# Minibinder mutations against a Comamonas LysR protein

The target is a LysR substrate-binding domain-containing protein from Comamonas.

Target sequence: MDTEGLKLFLTVLEQGSLTRAAAVLDTSASLLSRKIAQLERECAGSLFHRTGRGVVPSELGRRLVPSAQRILAEAEGMRAEAQSMAGIPSGEVRLGLLPTVAMVIASQLYHEVKFRFPQVSLALYEGYTGQLEEWLDQGKIDVAVMFHYGKGIPQNQDLLAPVDACLIAGHGDPLTSSAHLPFDSLDGLPLVLPSAPSALRVALETLANRRRIRLNPVIEANSIQVQLQLVASGGCYTIIPFHAVVPQLQNGQLQASVITQPSIERWLTLQLTTQRPSTLATREVARGLRGILEDLAEQGAWGTTGRETS

Starting binder sequence: GETRAQRFIRFRHMYPLRLMLEAQREGKLIPLGAEYIRHFQRNRDFYRSLDPDFDALLAEATRLNAELERRARQ

The two are predicted to dock like this:
Amino acid sequence: MDTEGLKLFLTVLEQGSLTRAAAVLDTSASLLSRKIAQLERECAGSLFHRTGRGVVPSELGRRLVPSAQRILAEAEGMRAEAQSMAGIPSGEVRLGLLPTVAMVIASQLYHEVKFRFPQVSLALYEGYTGQLEEWLDQGKIDVAVMFHYGKGIPQNQDLLAPVDACLIAGHGDPLTSSAHLPFDSLDGLPLVLPSAPSALRVALETLANRRRIRLNPVIEANSIQVQLQLVASGGCYTIIPFHAVVPQLQNGQLQASVITQPSIERWLTLQLTTQRPSTLATREVARGLRGILEDLAEQGAWGTTGRETS
Amino acid sequence: GETRAQRFIRFRHMYPLRLMLEAQREGKLIPLGAEYIRHFQRNRDFYRSLDPDFDALLAEATRLNAELERRARQ
């Protein structure tokens, strides 16, 4: 039983059809069928049952899937480790990002990897902080960039930069005409906010309670694209980081004021999974990513308000 | 002066050229370097509007690309 055979088995299972799997593998259905039959002889049982809609795994096939996946992952890890000993970063790095971070760093990271580590491939996943934490705990991603709220120092995370929270409005709004806006000005404003238990929503509610003001979420929306559409149409405000609206600020479609007195305290952080030792590729991509995030901090992308810098 | 948004936009668009130069100065030949140079040349008015150093940076990247390609053929 070899890794080629296991890869063919999993591909057929994913495609649900020998014909589709053969097309994906750039081979003939007859050759694929013969290799599957060889694997079934080695397992002393059928791995698939034919159906009117293609193929499904047999009970034996289902039982073998986790083992086949582990064997292929271990073989891939052996290749990556051998290449790491040669000092050349290679292989896939799975990166989890907040949507507002992904939209501003994807190009820089792509070029960093393309120019410095051409044997590395990136897979980018977007999620909110809770989802990214779950994916790290499962080992589904290698590296995550998230926001940390509050004054505590998180374990196993690098604090990279404070991140502004801006009140966003459509063109000509008098409340957001100034660079800064006190937090208490949020009292009663028609807000578009993410739903609980989003970390931003929890932080806003906590601070509003301490300040004895009432947040007025007139609609809950979790998508930045929806939030910006609603705000641009007038009659409401949203709270998002400066870096997420730069094009709209530049062309005058939107206005932004950094919320201060108090600021909504949060930090951009970077964390690696603890489910496996990091590869050379993962460490080098993380180093490059950290550099990009820090360079953007120096350019004011994340902001310097909301936390004392002296 | 330059606004926060203008500084951010300049940094983002100029990043590939500055990174290309950094790698070239370390002796690395850039994958598809000639295609990047043609892209910058076709869009020079845009890049000039963002960064007054653009022409000098592009000229250096062009020279280094030709030199590194020549060395790779030897």

Nothing here is measured in a lab: every structure and every outcome is a computer prediction.

## The first helix and the loop before it

Q: Gain, loss or no change from mutating the binder's tyrosine 15 to methionine?

A: A predicted loss, so the starting design remains the reference, the best design so far. In the first helix, Tyr15 rests against the target's Gln108 and hydrogen bonds to its Glu112. The variant cannot be placed reliably on the target, leaving its contacts unknown. Methionine lacks both the ring and the hydroxyl, and either could matter.

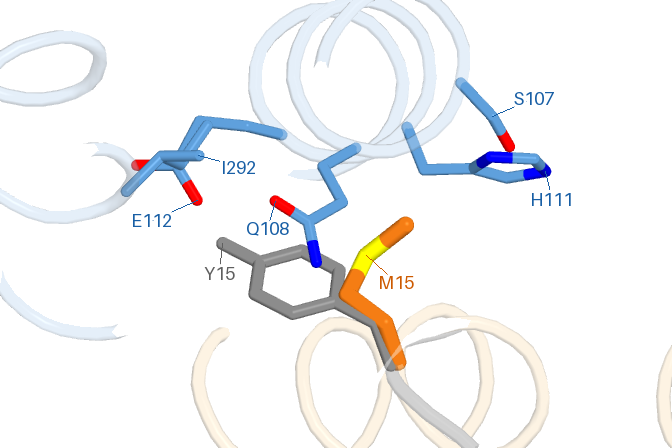
Tyrosine 15 (old side chain, gray) to methionine (new, orange), with target residues in blue, including Gln108 and Glu112. Only one of the repeated predictions is pictured each time, with dashes for its possible hydrogen bonds; a bond that most other predictions lack is treated as absent in the text.

Q: Would threonine 3 to serine hurt the binder's grip on the target?

A: No, predicted binding holds steady, and the reference stays. Thr3, in the binder's opening loop, only grazes the target's Gln250, and serine finds no lasting partner. Elsewhere, binder Tyr15 meets target Ile292, while binder Arg7 loses its packing against target Gln299.

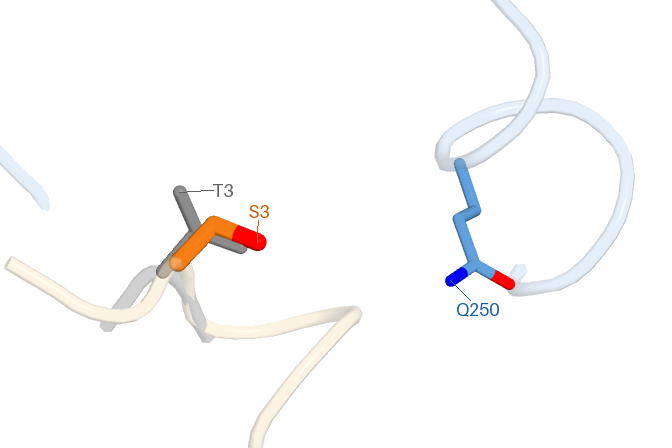
Threonine 3 to serine, shown with the target's Gln250.

Q: Quick check on glutamine 6 to asparagine: gain, loss or wash?

A: A wash in the prediction, so the mutation is dropped. Gln6, in the first helix, brushes the target's Gln250, and the shorter asparagine hydrogen bonds to it. That bond may do little more than replace those both amides could make with water.

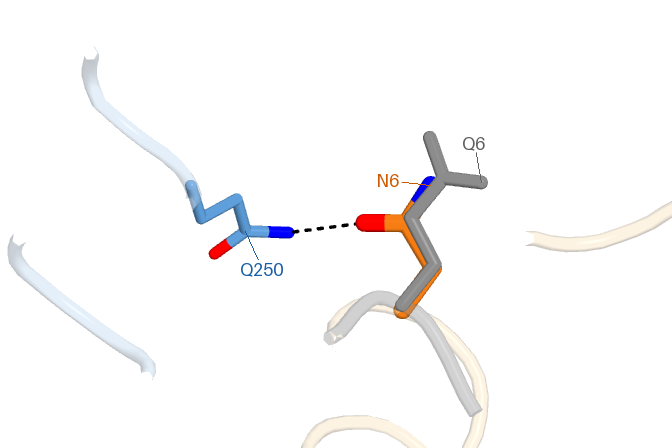
Glutamine 6 to asparagine, beside the target's Gln250.

Q: Gain, loss or no change from arginine 12 to methionine?

A: No predicted change, and arginine stays. From the first helix, Arg12 lightly touches the target's Met103, Val104 and Gln108. Methionine settles against the latter two. Its nonpolar chain suits valine, yet the closer fit brings no clear benefit.

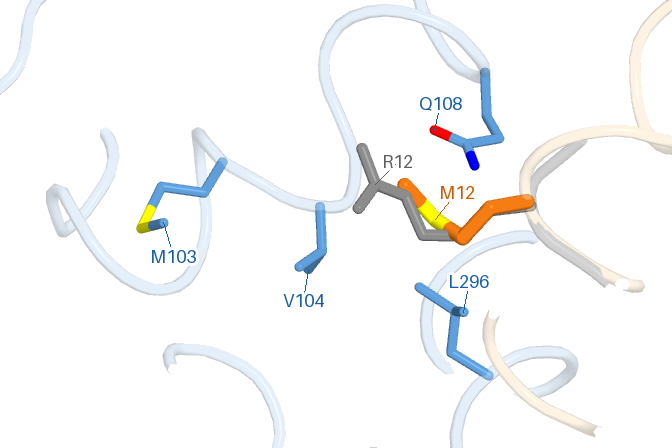
Arginine 12 to methionine, with the target's Met103, Val104 and Gln108.

Q: Would alanine 5 to threonine loosen the binder's hold?

A: No, binding is expected to stay level, and the reference keeps alanine. Ala5, early in the first helix, skims the target's Phe242, Val246 and Gln250. The larger threonine leans on Gln250, but as at position 6, added contact with that residue makes little difference.

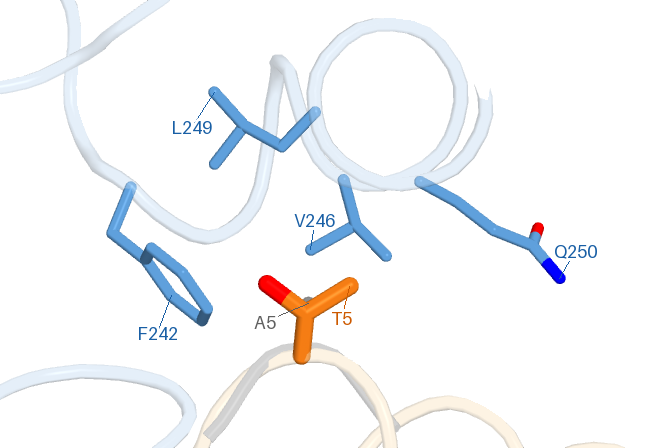
Alanine 5 to threonine, with the target's Phe242, Val246 and Gln250.

## Along the first helix and its flanking loops

Q: Quick check on alanine 23 to leucine: gain, loss or wash?

A: A predicted gain, and this variant becomes the reference. Ala23, late in the first helix, has no stable contact with the target. Leucine reaches the target's Phe115 and Arg116, and probably helps by covering the aromatic ring and the nonpolar stem of the arginine. New packing also appears between binder Tyr15 and target Glu112, and between binder Pro31 and target Phe115.

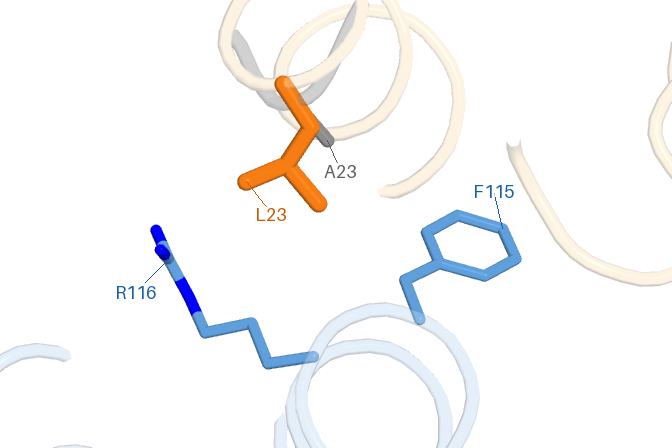
Alanine 23 to leucine, with the target's Phe115 and Arg116.

Q: Gain, loss or no change from isoleucine 9 to methionine?

A: No change is predicted against the Leu23 reference, so isoleucine stays. Ile9, in the first helix, lies against the target's Val246 and Gln250. Methionine keeps only Val246, suggesting that this hydrophobic contact may be enough here.

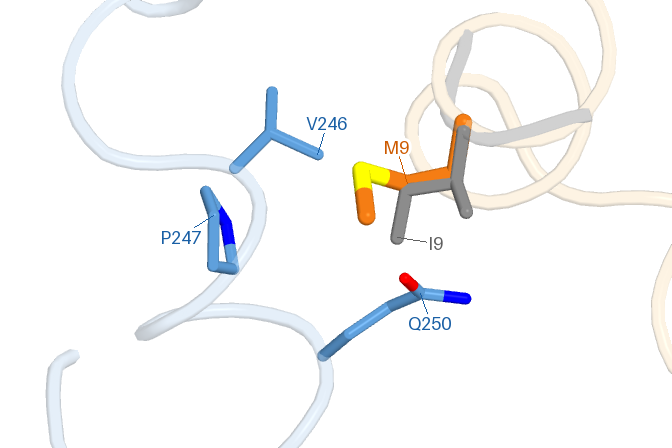
Isoleucine 9 to methionine, with the target's Val246, Pro247 and Gln250.

Q: Would threonine 3 to lysine weaken the binder's grip?

A: No, modelled binding is about the same, and lysine is set aside. In this reference, the loop residue Thr3 has glancing contact with the target's Gln250 and Ser310. Despite its reach and positive charge, lysine engages nothing consistently.

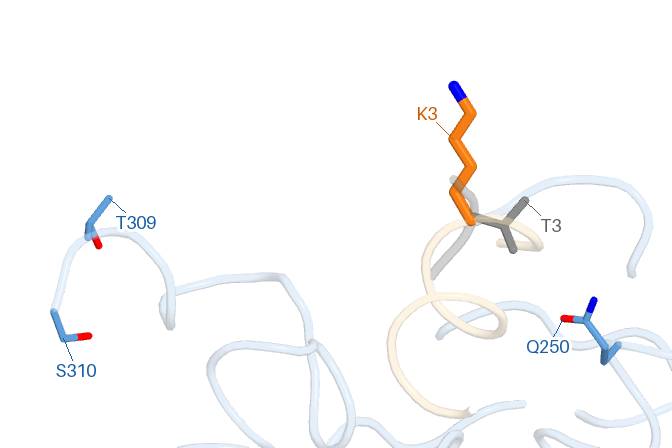
Threonine 3 to lysine, with the target's Gln250, Thr309 and Ser310.

Q: Quick check on leucine 19 to histidine: gain, loss or wash?

A: A large predicted loss, so leucine stays. Leu19, in the first helix, nestles among the target's His111, Glu112 and Phe115. This trial yields no dependable bound structure from which to read histidine's contacts. A flat, polar ring plausibly fits poorly where a branched hydrocarbon meets the target helix.

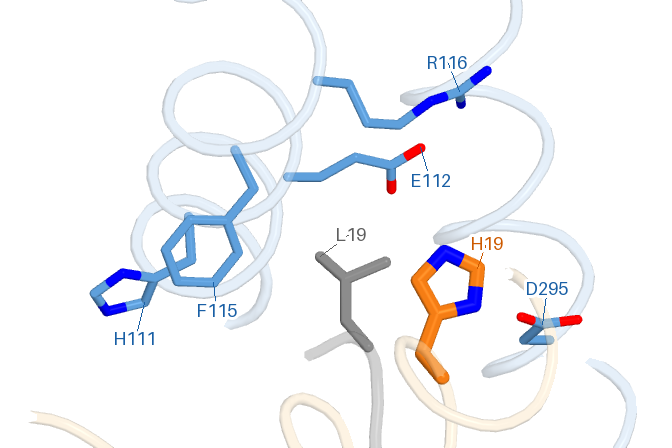
Leucine 19 to histidine, with the target's His111, Glu112 and Phe115.

Q: Gain, loss or no change from leucine 32 to aspartate?

A: A large predicted gain, and the new reference carries both Leu23 and Asp32. Leu32, in the loop after the first helix, hardly reaches the target's Lys114. Aspartate sits against that lysine and forms a salt bridge, so pairing opposite charges is the likely benefit. The binder's Pro31 also meets Lys114, while its Arg7 loses a hydrogen bond to the backbone of target Gln299.

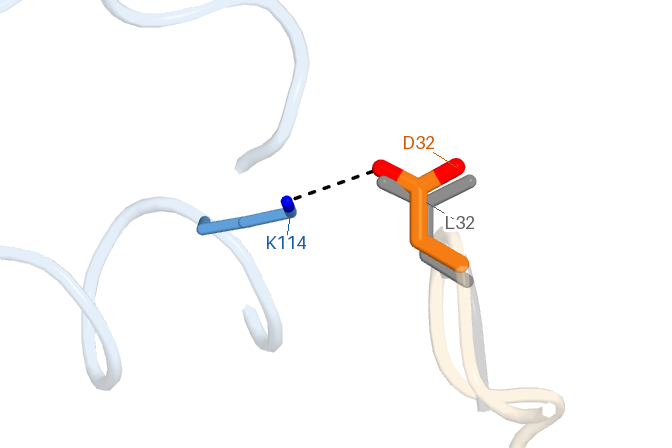
Leucine 32 to aspartate, beside the target's Lys114.

## The binder's amino-terminal end

Q: Would arginine 4 to isoleucine hurt the binder's hold on the target?

A: No, predicted binding holds steady, and the reference keeps arginine. At the start of the first helix, Arg4 forms a salt bridge with the target's Asp164, touches its Phe242 and Thr304, and hydrogen bonds to its Gly300 backbone. Isoleucine retains only Phe242. The contacts do not explain why losing so much costs so little, though salt bridges vary widely in worth.

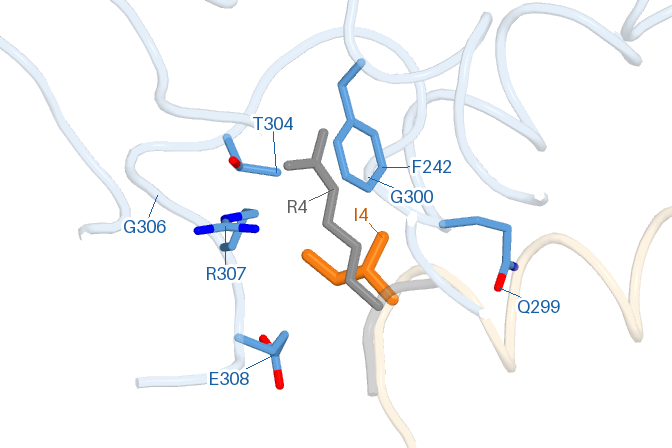
Arginine 4 to isoleucine, with the target's Phe242, Gly300 and Thr304.

Q: Quick check on threonine 3 to asparagine: gain, loss or wash?

A: A computed wash, leaving the reference unchanged. Threonine's faint contacts with the target's Gln250 and Ser310 give way to no persistent contact. Serine, lysine and asparagine all behave alike, so this loop position probably contributes little.

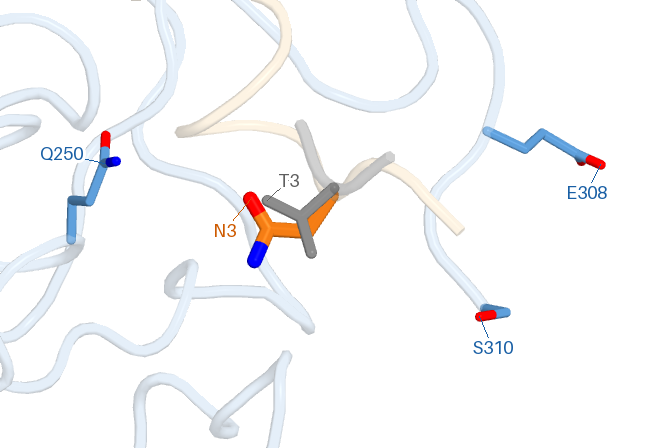
Threonine 3 to asparagine, with the target's Gln250, Glu308 and Ser310.

Q: Gain, loss or no change from phenylalanine 8 to valine?

A: A predicted gain, and Val8 joins the reference. Phe8, in the first helix, presses against the target's Val104, His243, Val246, Leu296 and Ala301. Valine keeps Val246 and Ala301 and adds Gln299. Meanwhile, the binder's Arg4 meets target Gly303, its Arg7 regains the hydrogen bond to the Gln299 backbone, and its Arg12 gains one to the Val104 backbone. The smaller side chain may let the helix settle so that these neighbours engage better.

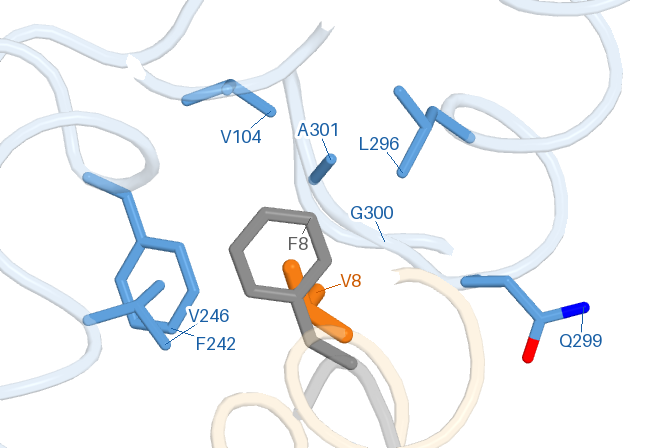
Phenylalanine 8 to valine, with the target's Val104, Val246, Gln299 and Ala301.

Q: Would glutamate 2 to lysine weaken binding?

A: No, it is predicted to stay about the same, so glutamate remains. Glu2, in the opening loop, has no regular target partner, and lysine merely brushes the target's Leu249, Gln250 and Gly252. Packing between binder Arg4 and target Gly303 disappears, as does that between binder Pro31 and target Lys114, with no evident cost.

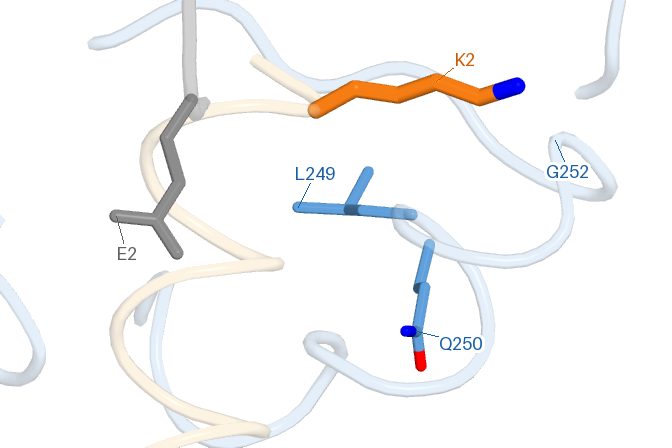
Glutamate 2 to lysine, with the old binder overlaid on the new pose beside the target's Leu249, Gln250 and Gly252.

## The whole interface

The best design combines alanine 23 to leucine, leucine 32 to aspartate and phenylalanine 8 to valine. It ranks far above the start in the predictions, and its interface is modelled with confidence.

Final binder sequence: GETRAQRVIRFRHMYPLRLMLELQREGKLIPDGAEYIRHFQRNRDFYRSLDPDFDALLAEATRLNAELERRARQ

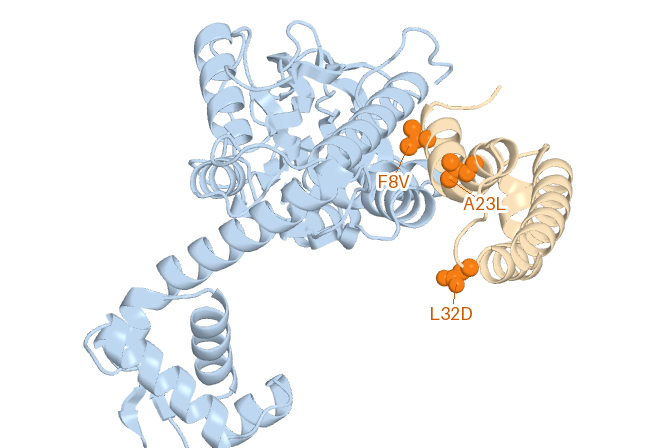
The final complex, with the target pale blue, the binder pale orange and side chains that differ from the start as orange spheres.

Along the target's stretch from Gln108 to Arg116, the predictions favor a binder with tyrosine at 15 for packing and hydrogen bonding, nonpolar leucines at 19 and 23 around target Phe115, and a negatively charged aspartate at 32 facing target Lys114. The binder's Glu22, Ile30 and Tyr36 also contact this stretch, though no trial tests them.

Near the target's Val246, they favor a compact hydrophobic side chain at binder position 8 and accept isoleucine or methionine at 9. Binder positions 2 to 6 and 12 tolerate the mutations tried without benefiting. The choices they argue against are methionine at 15 and especially histidine at 19, along with bulky phenylalanine at 8, short alanine at 23 and uncharged leucine at 32.